The target was a Crp/Fnr family transcriptional regulator, possibly one domain of it: MKEHVEKIRVLIENFDEETLRTLDSITTVLDLKKGELLLQQGEVCRKSYQLVSGVARKFFISEKKEITTEFFFKDDVAISFKSYLYQKPSAEIIECITDVQVEAVDYVSFEQIKRQNPQLMEYDILLTELYNIWLEDRLFDFHVLSAKERYLSLLKKSPEYFHHIKLTHIASYLGISLETLSRIRAKI

The starting binder was an antibody Fv, with heavy (HC) and light (LC) chains each numbered sequentially: VH: QVQLLQGGAGLLKPSETLSLTCAVYGGSVSDLVWSWIRQPPGKGLEWIGEINPDGDTYYNPSLESRISISVDTSKNQVFLRVRFVTAADTAVYFCSGAVYDPEEQSVKEIWGQGTMVTVSS VL: DIVMTQSPLSLPVTPGEPASISCRSSQSLLDSDGFDFVVWYLQKPGQAPHLLIYLVDLRASGVPGRFSGSGSGTDFTLKISRVEVEDVGVYYCMQFLEGSSTFGQGTKLEIK

The site lay near the target's C-terminus and comprised a helical stretch from Ala147 to Lys156, a loop from Gly175 to Ser177, a helix from Thr180 to Lys187, and the terminal Ile188. All structures and binding effects here were computed, not measured, and may be mistaken. Each trial was compared with the incumbent, the best design up to that point.

## Trial 1: CDR-L1 and CDR-L3

LC D33T/F96V removed a charge and an aromatic ring. The starting design had no reliable pose, so neither old residue had assignable contacts. The variant came out behind in the prediction. It too lacked a dependable pose, leaving the loss unexplained.

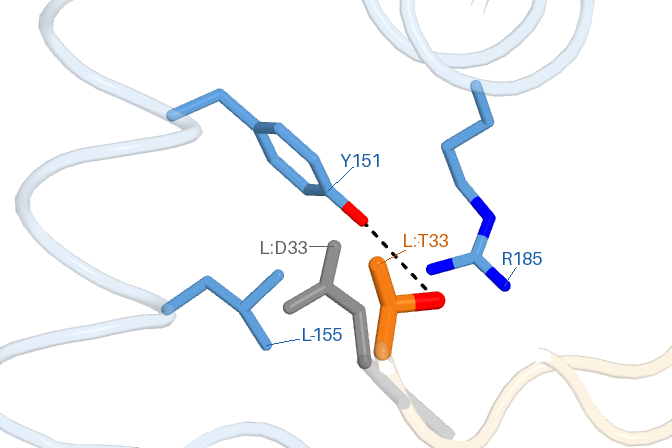
LC D33T with target Tyr151, Leu155 and Arg185, the old binder laid onto the new pose (old side chain gray, new orange, target residues blue). The close-ups each come from a single predicted structure, whose polar contacts are dashed; the text goes by what most predictions agree on, which may be fewer bonds.

## Trial 2: CDR-H3 and two light-chain loops

HC Q105W/LC F35S/LC E98D altered three residues whose partners were likewise unknown. Predicted affinity decreased. No convincing pose emerged to show why.

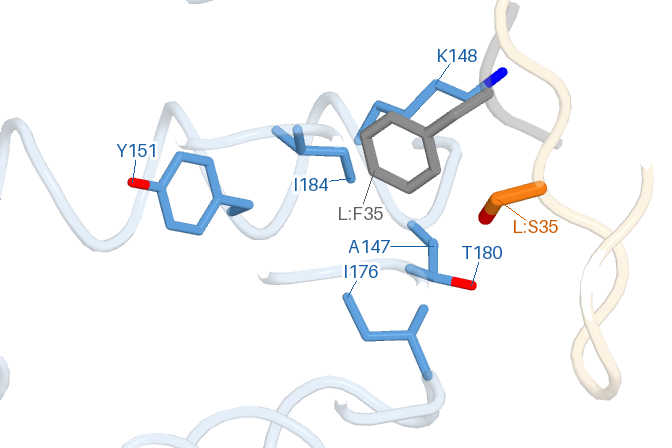
LC F35S with target Ala147, Lys148, Tyr151, Ile176, Thr180 and Ile184.

## Trial 3: CDR-H2 and CDR-L3

HC P53R/LC S101D put charges in place of two neutral residues without established contacts. The pair came out far ahead in the prediction and became the incumbent.

A defined pose appeared. LC Asp101 formed salt bridges with target Arg183 and Lys187, while HC Arg53 hydrogen-bonded to the backbone of target Arg185 and Ile188, despite lying near Arg185's positive charge. A carboxylate between two basic groups plausibly anchored the complex, though neither mutation was tested alone.

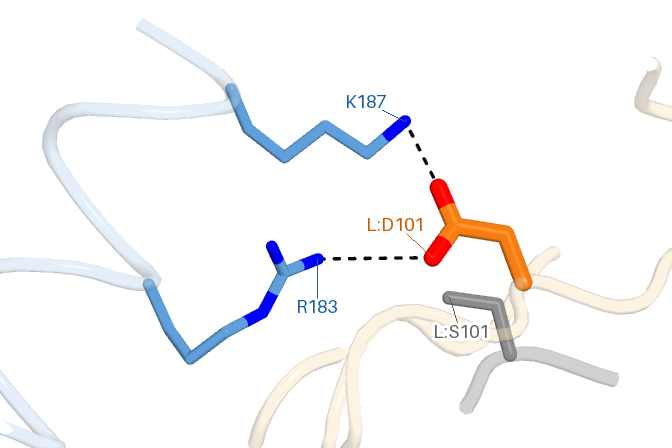
LC S101D with target Arg183 and Lys187.

## Trial 4: CDR-H2 and CDR-L1

In HC R53K/LC F35W, lysine replaced the arginine that bonded to the target backbone. Tryptophan replaced a ring lying against target Ala147, Lys148, Ile176, Thr180 and Ile184. Predicted affinity decreased sharply, and the pose became unreliable. The indole may have been too large for this niche, or lysine a poor substitute for the branched guanidinium group.

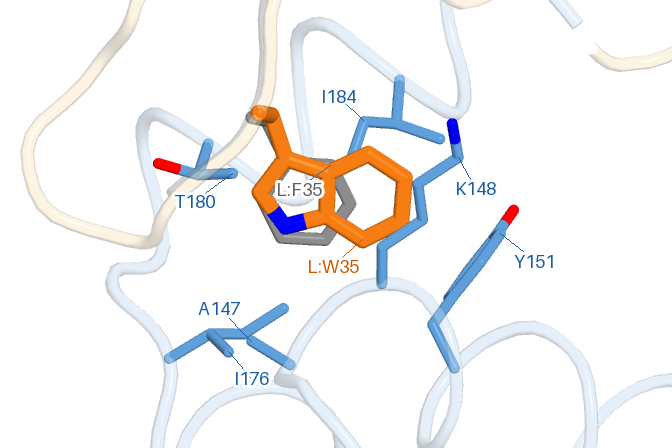
LC F35W with target Ala147, Lys148, Tyr151, Ile176, Thr180 and Ile184.

## Trial 5: two light-chain phenylalanines

LC F37Y/F96L changed two rings along the target's last helix. Phe37 touched target Thr180, Arg183 and Ile184; Phe96 rested on Arg183 and Lys187, its backbone hydrogen-bonding to Arg183. The variant fell far behind in the prediction, with no trustworthy pose. The added hydroxyl may have lacked a partner, and leucine offered no flat face for the long basic side chains.

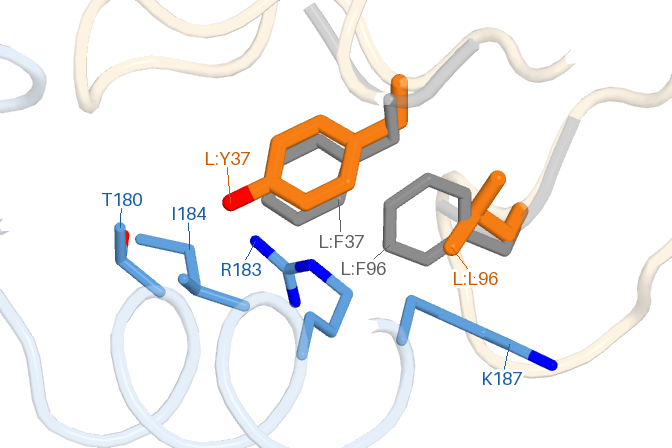
LC F37Y/F96L with target Thr180, Arg183, Ile184 and Lys187.

## Trial 6: a ring and a carboxylate

LC F35L/D101A shortened both the residue nestled near target Ile176 and Ile184 and the one bridging Arg183 and Lys187. A large decrease in predicted affinity followed, and the pose was lost. Alanine cannot form salt bridges, and leucine probably filled the niche less well; either could have been responsible.

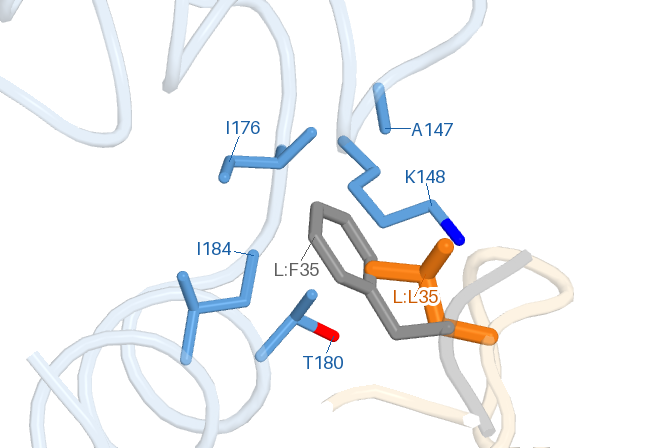
LC F35L with target Ala147, Lys148, Ile176, Thr180 and Ile184.

## Trial 7: two small polar residues

HC N52H/LC D31Y introduced rings where Asn52 touched target Ala186 and Asp31 hydrogen-bonded to target Thr180. The design came out far behind in the prediction and had no settled pose. These close contacts may have left little room for larger side chains.

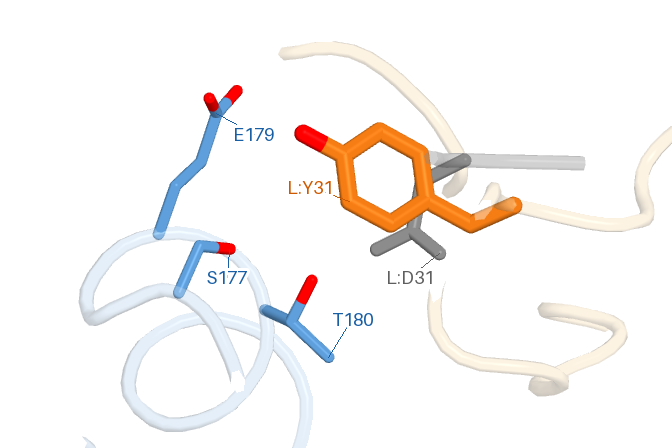
LC D31Y with target Ser177, Glu179 and Thr180.

## Trial 8: CDR-H1 and CDR-H3

HC L32F/Q105E changed a leucine with no persistent target contact and a glutamine hydrogen-bonded to target Lys156. Predicted affinity increased, and both mutations were carried forward.

Glu105 still lay against Lys156 and now formed a salt bridge with it, while Phe32 made no lasting contact. Adding a complementary charge without changing shape was the likelier source of the gain, although an indirect effect of Phe32 could not be excluded.

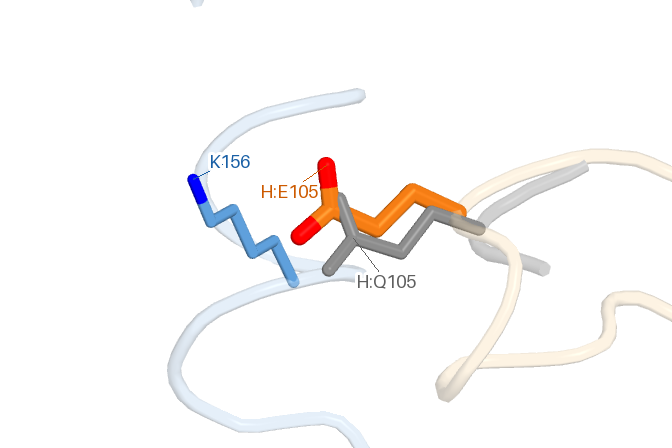
HC Q105E with target Lys156.

## Trial 9: CDR-L1 and CDR-L2

LC F37D/D57E replaced the ring against target Arg183 and Ile184 and lengthened the aspartate paired with target Lys148. The prediction put the variant far behind, without a credible pose. A charge beside Ile184 was probably costly to bury, and the longer acid may have misaligned the salt bridge.

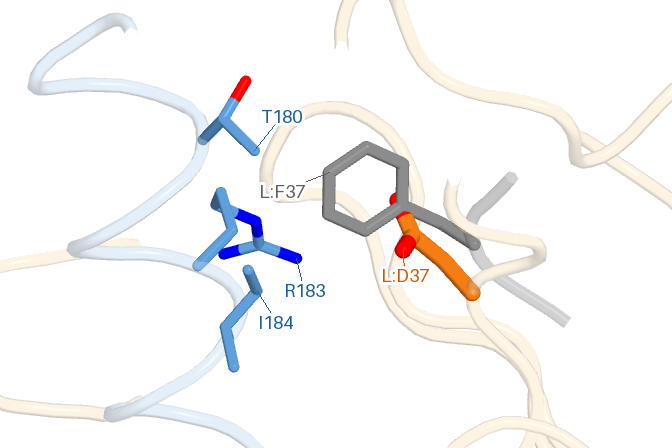
LC F37D with target Thr180, Arg183 and Ile184.

## Trial 10: two nonpolar contacts

HC V107F/LC F35H enlarged the valine touching target Ile188 and made the ring near target Ile176 and Ile184 more polar. Predicted affinity decreased steeply, and no reliable pose remained. Crowding at Ile188 and a poor match between histidine and the nonpolar niche were both plausible causes.

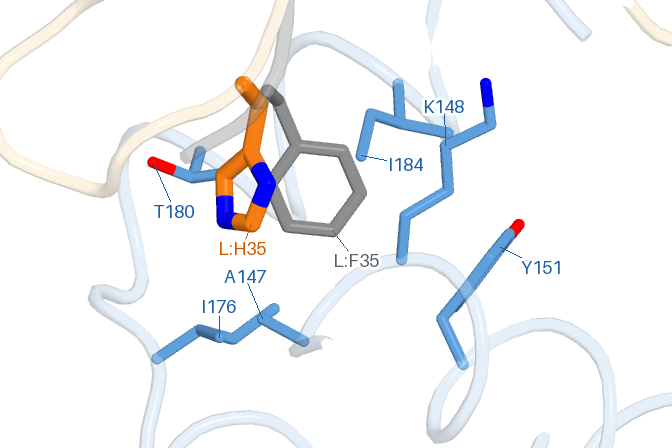
LC F35H with target Ala147, Lys148, Tyr151, Ile176, Thr180 and Ile184, the variant laid onto the earlier design's pose.

## Trial 11: CDR-H2 and CDR-H3

HC R53Y/Y100W changed Arg53, which in this incumbent merely sat near the like-charged target Arg185, and Tyr100, which touched target Leu155. Predicted affinity was essentially unchanged, so the incumbent stayed.

Tyr53 lay against Arg185 and Trp100 reached both Leu155 and Lys156, but LC Asp31 stopped packing against target Thr180. Gains and losses may have cancelled. In this combination, at least, arginine was dispensable at HC 53.

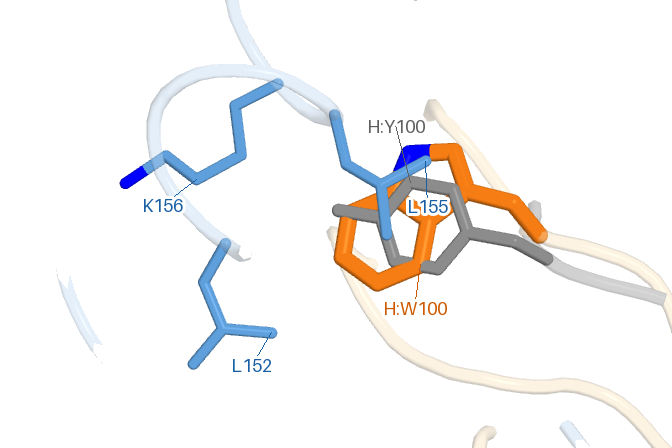
HC Y100W with target Leu152, Leu155 and Lys156.

## Trial 12: three light-chain leucines

LC L30V/L58V/L97R altered one residue in each light-chain CDR. Leu30 had no regular target contact, Leu58 lay against target Lys148 and Leu152, and Leu97 grazed Arg183. The variant came out ahead in the prediction and became the incumbent.

Val30 remained out of contact, while Val58 and Arg97 only brushed the target. Elsewhere, LC Phe35 gained a contact with target Tyr151. A small shift may have seated that ring better, but the mutated residues' own contacts did not explain the gain.

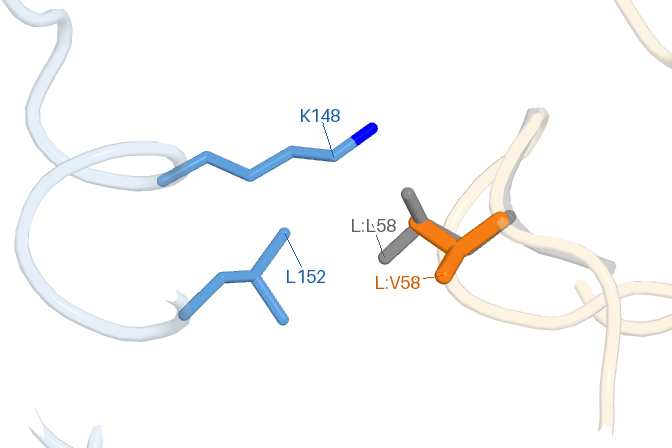
LC L58V with target Lys148 and Leu152.

## Trial 13: a hydroxyl and a charge

HC Y58F/LC D33K removed the hydroxyl from a tyrosine that skimmed target Arg183 and Ala186, and reversed the charge of Asp33. That aspartate touched target Ile176 and hydrogen-bonded to Thr180 and to the backbone and side chain of Ser177. Predicted affinity decreased greatly, leaving no dependable pose. Lysine cannot accept those hydrogen bonds, making it the stronger suspect.

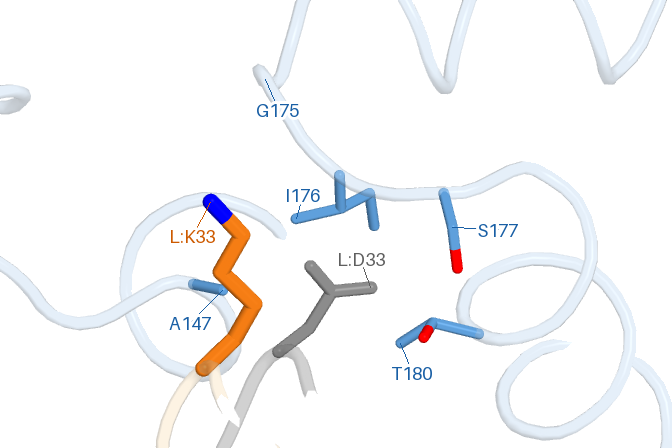
LC D33K with target Ala147, Gly175, Ile176, Ser177 and Thr180.

## Trial 14: CDR-L2 and CDR-L3

LC V58Y/G99D enlarged two residues in glancing contact, Val58 with target Lys148 and Leu152, and Gly99 with target Arg183. The pair finished far behind in the prediction.

Tyr58 packed against Lys148 and Leu152, Asp99 only brushed Arg183, and the backbone of LC Glu98 gained a hydrogen bond to Arg183. However, LC Phe35 lost target Tyr151, and LC Tyr54 lost target Ile188. The added bulk may have shifted the binder away from more valuable contacts.

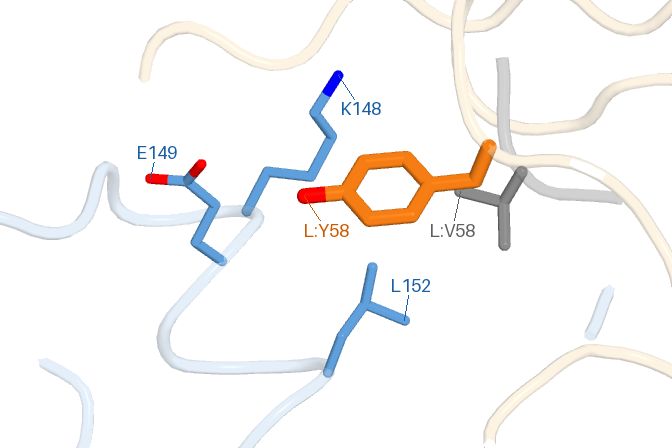
LC V58Y with target Lys148, Glu149 and Leu152.

## Trial 15: three larger side chains

HC V33L/HC Y58W/LC V58W enlarged a valine resting on target Ala186 and Lys187, along with the two residues that skimmed Arg183/Ala186 and Lys148/Leu152, respectively. Predicted affinity decreased heavily, and the pose became uncertain. Crowding was a reasonable inference, though it could not be assigned to one position.

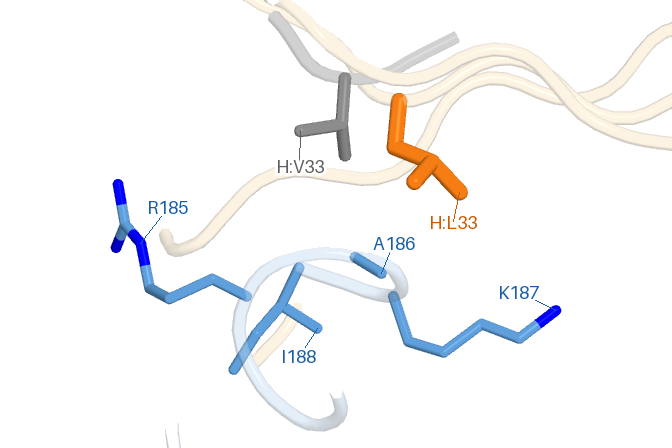
HC V33L with target Arg185, Ala186, Lys187 and Ile188.

## Trial 16: three charged residues

HC R53E/LC D31T/LC D57E changed the residues bonded, respectively, to the backbone of target Arg185, to Thr180 and to Lys148. The design came out far behind in the prediction, with no firm pose. Glu53 might have complemented Arg185, but disturbing three polar contacts probably outweighed any such benefit.

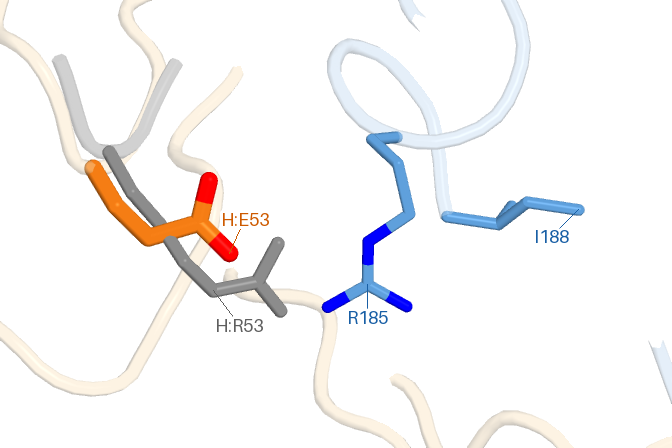
HC R53E with target Arg185 and Ile188, the variant laid onto the earlier design's pose.

## What the predictions favored

The best design came from trial 12 and carried HC L32F/P53R/Q105E and LC L30V/L58V/L97R/S101D. It came out far ahead of the start in the prediction, with an interface modelled at moderate confidence.

Its sequence was: VH: QVQLLQGGAGLLKPSETLSLTCAVYGGSVSDFVWSWIRQPPGKGLEWIGEINRDGDTYYNPSLESRISISVDTSKNQVFLRVRFVTAADTAVYFCSGAVYDPEEESVKEIWGQGTMVTVSS VL: DIVMTQSPLSLPVTPGEPASISCRSSQSLVDSDGFDFVVWYLQKPGQAPHLLIYLVDVRASGVPGRFSGSGSGTDFTLKISRVEVEDVGVYYCMQFREGSDTFGQGTKLEIK

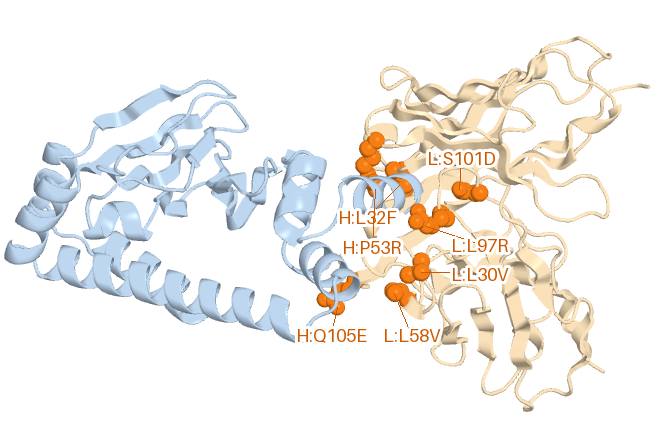
The final complex, with the target pale blue, the binder pale orange and side chains differing from the start as orange spheres.

The predictions favored acids facing the target's basic residues: LC Asp101 and HC Glu50 at Arg183 and Lys187, HC Glu105 at Lys156, and LC Asp57 at Lys148. Short carboxylates at LC 31 and 33 suited the hydrogen-bond donors of target Thr180 and Ser177.

Phenylalanines supplied the central packing, with LC Phe35 among target Ala147, Tyr151, Ile176 and Ile184, and LC Phe37 and Phe96 against Arg183. HC Tyr100 covered target Leu155, LC Tyr54, LC Leu55 and HC Val107 met Ile188, and compact HC Val33 and Asn52 fitted against Ala186. HC 53 appeared to accept arginine or tyrosine.

Because mutations always came in groups, the cautions for single positions remained inferences. The predictions argued against replacing the three phenylalanines, altering the contacting aspartates even to glutamate, or adding bulk at HC 33, 52 and 107 or LC 58.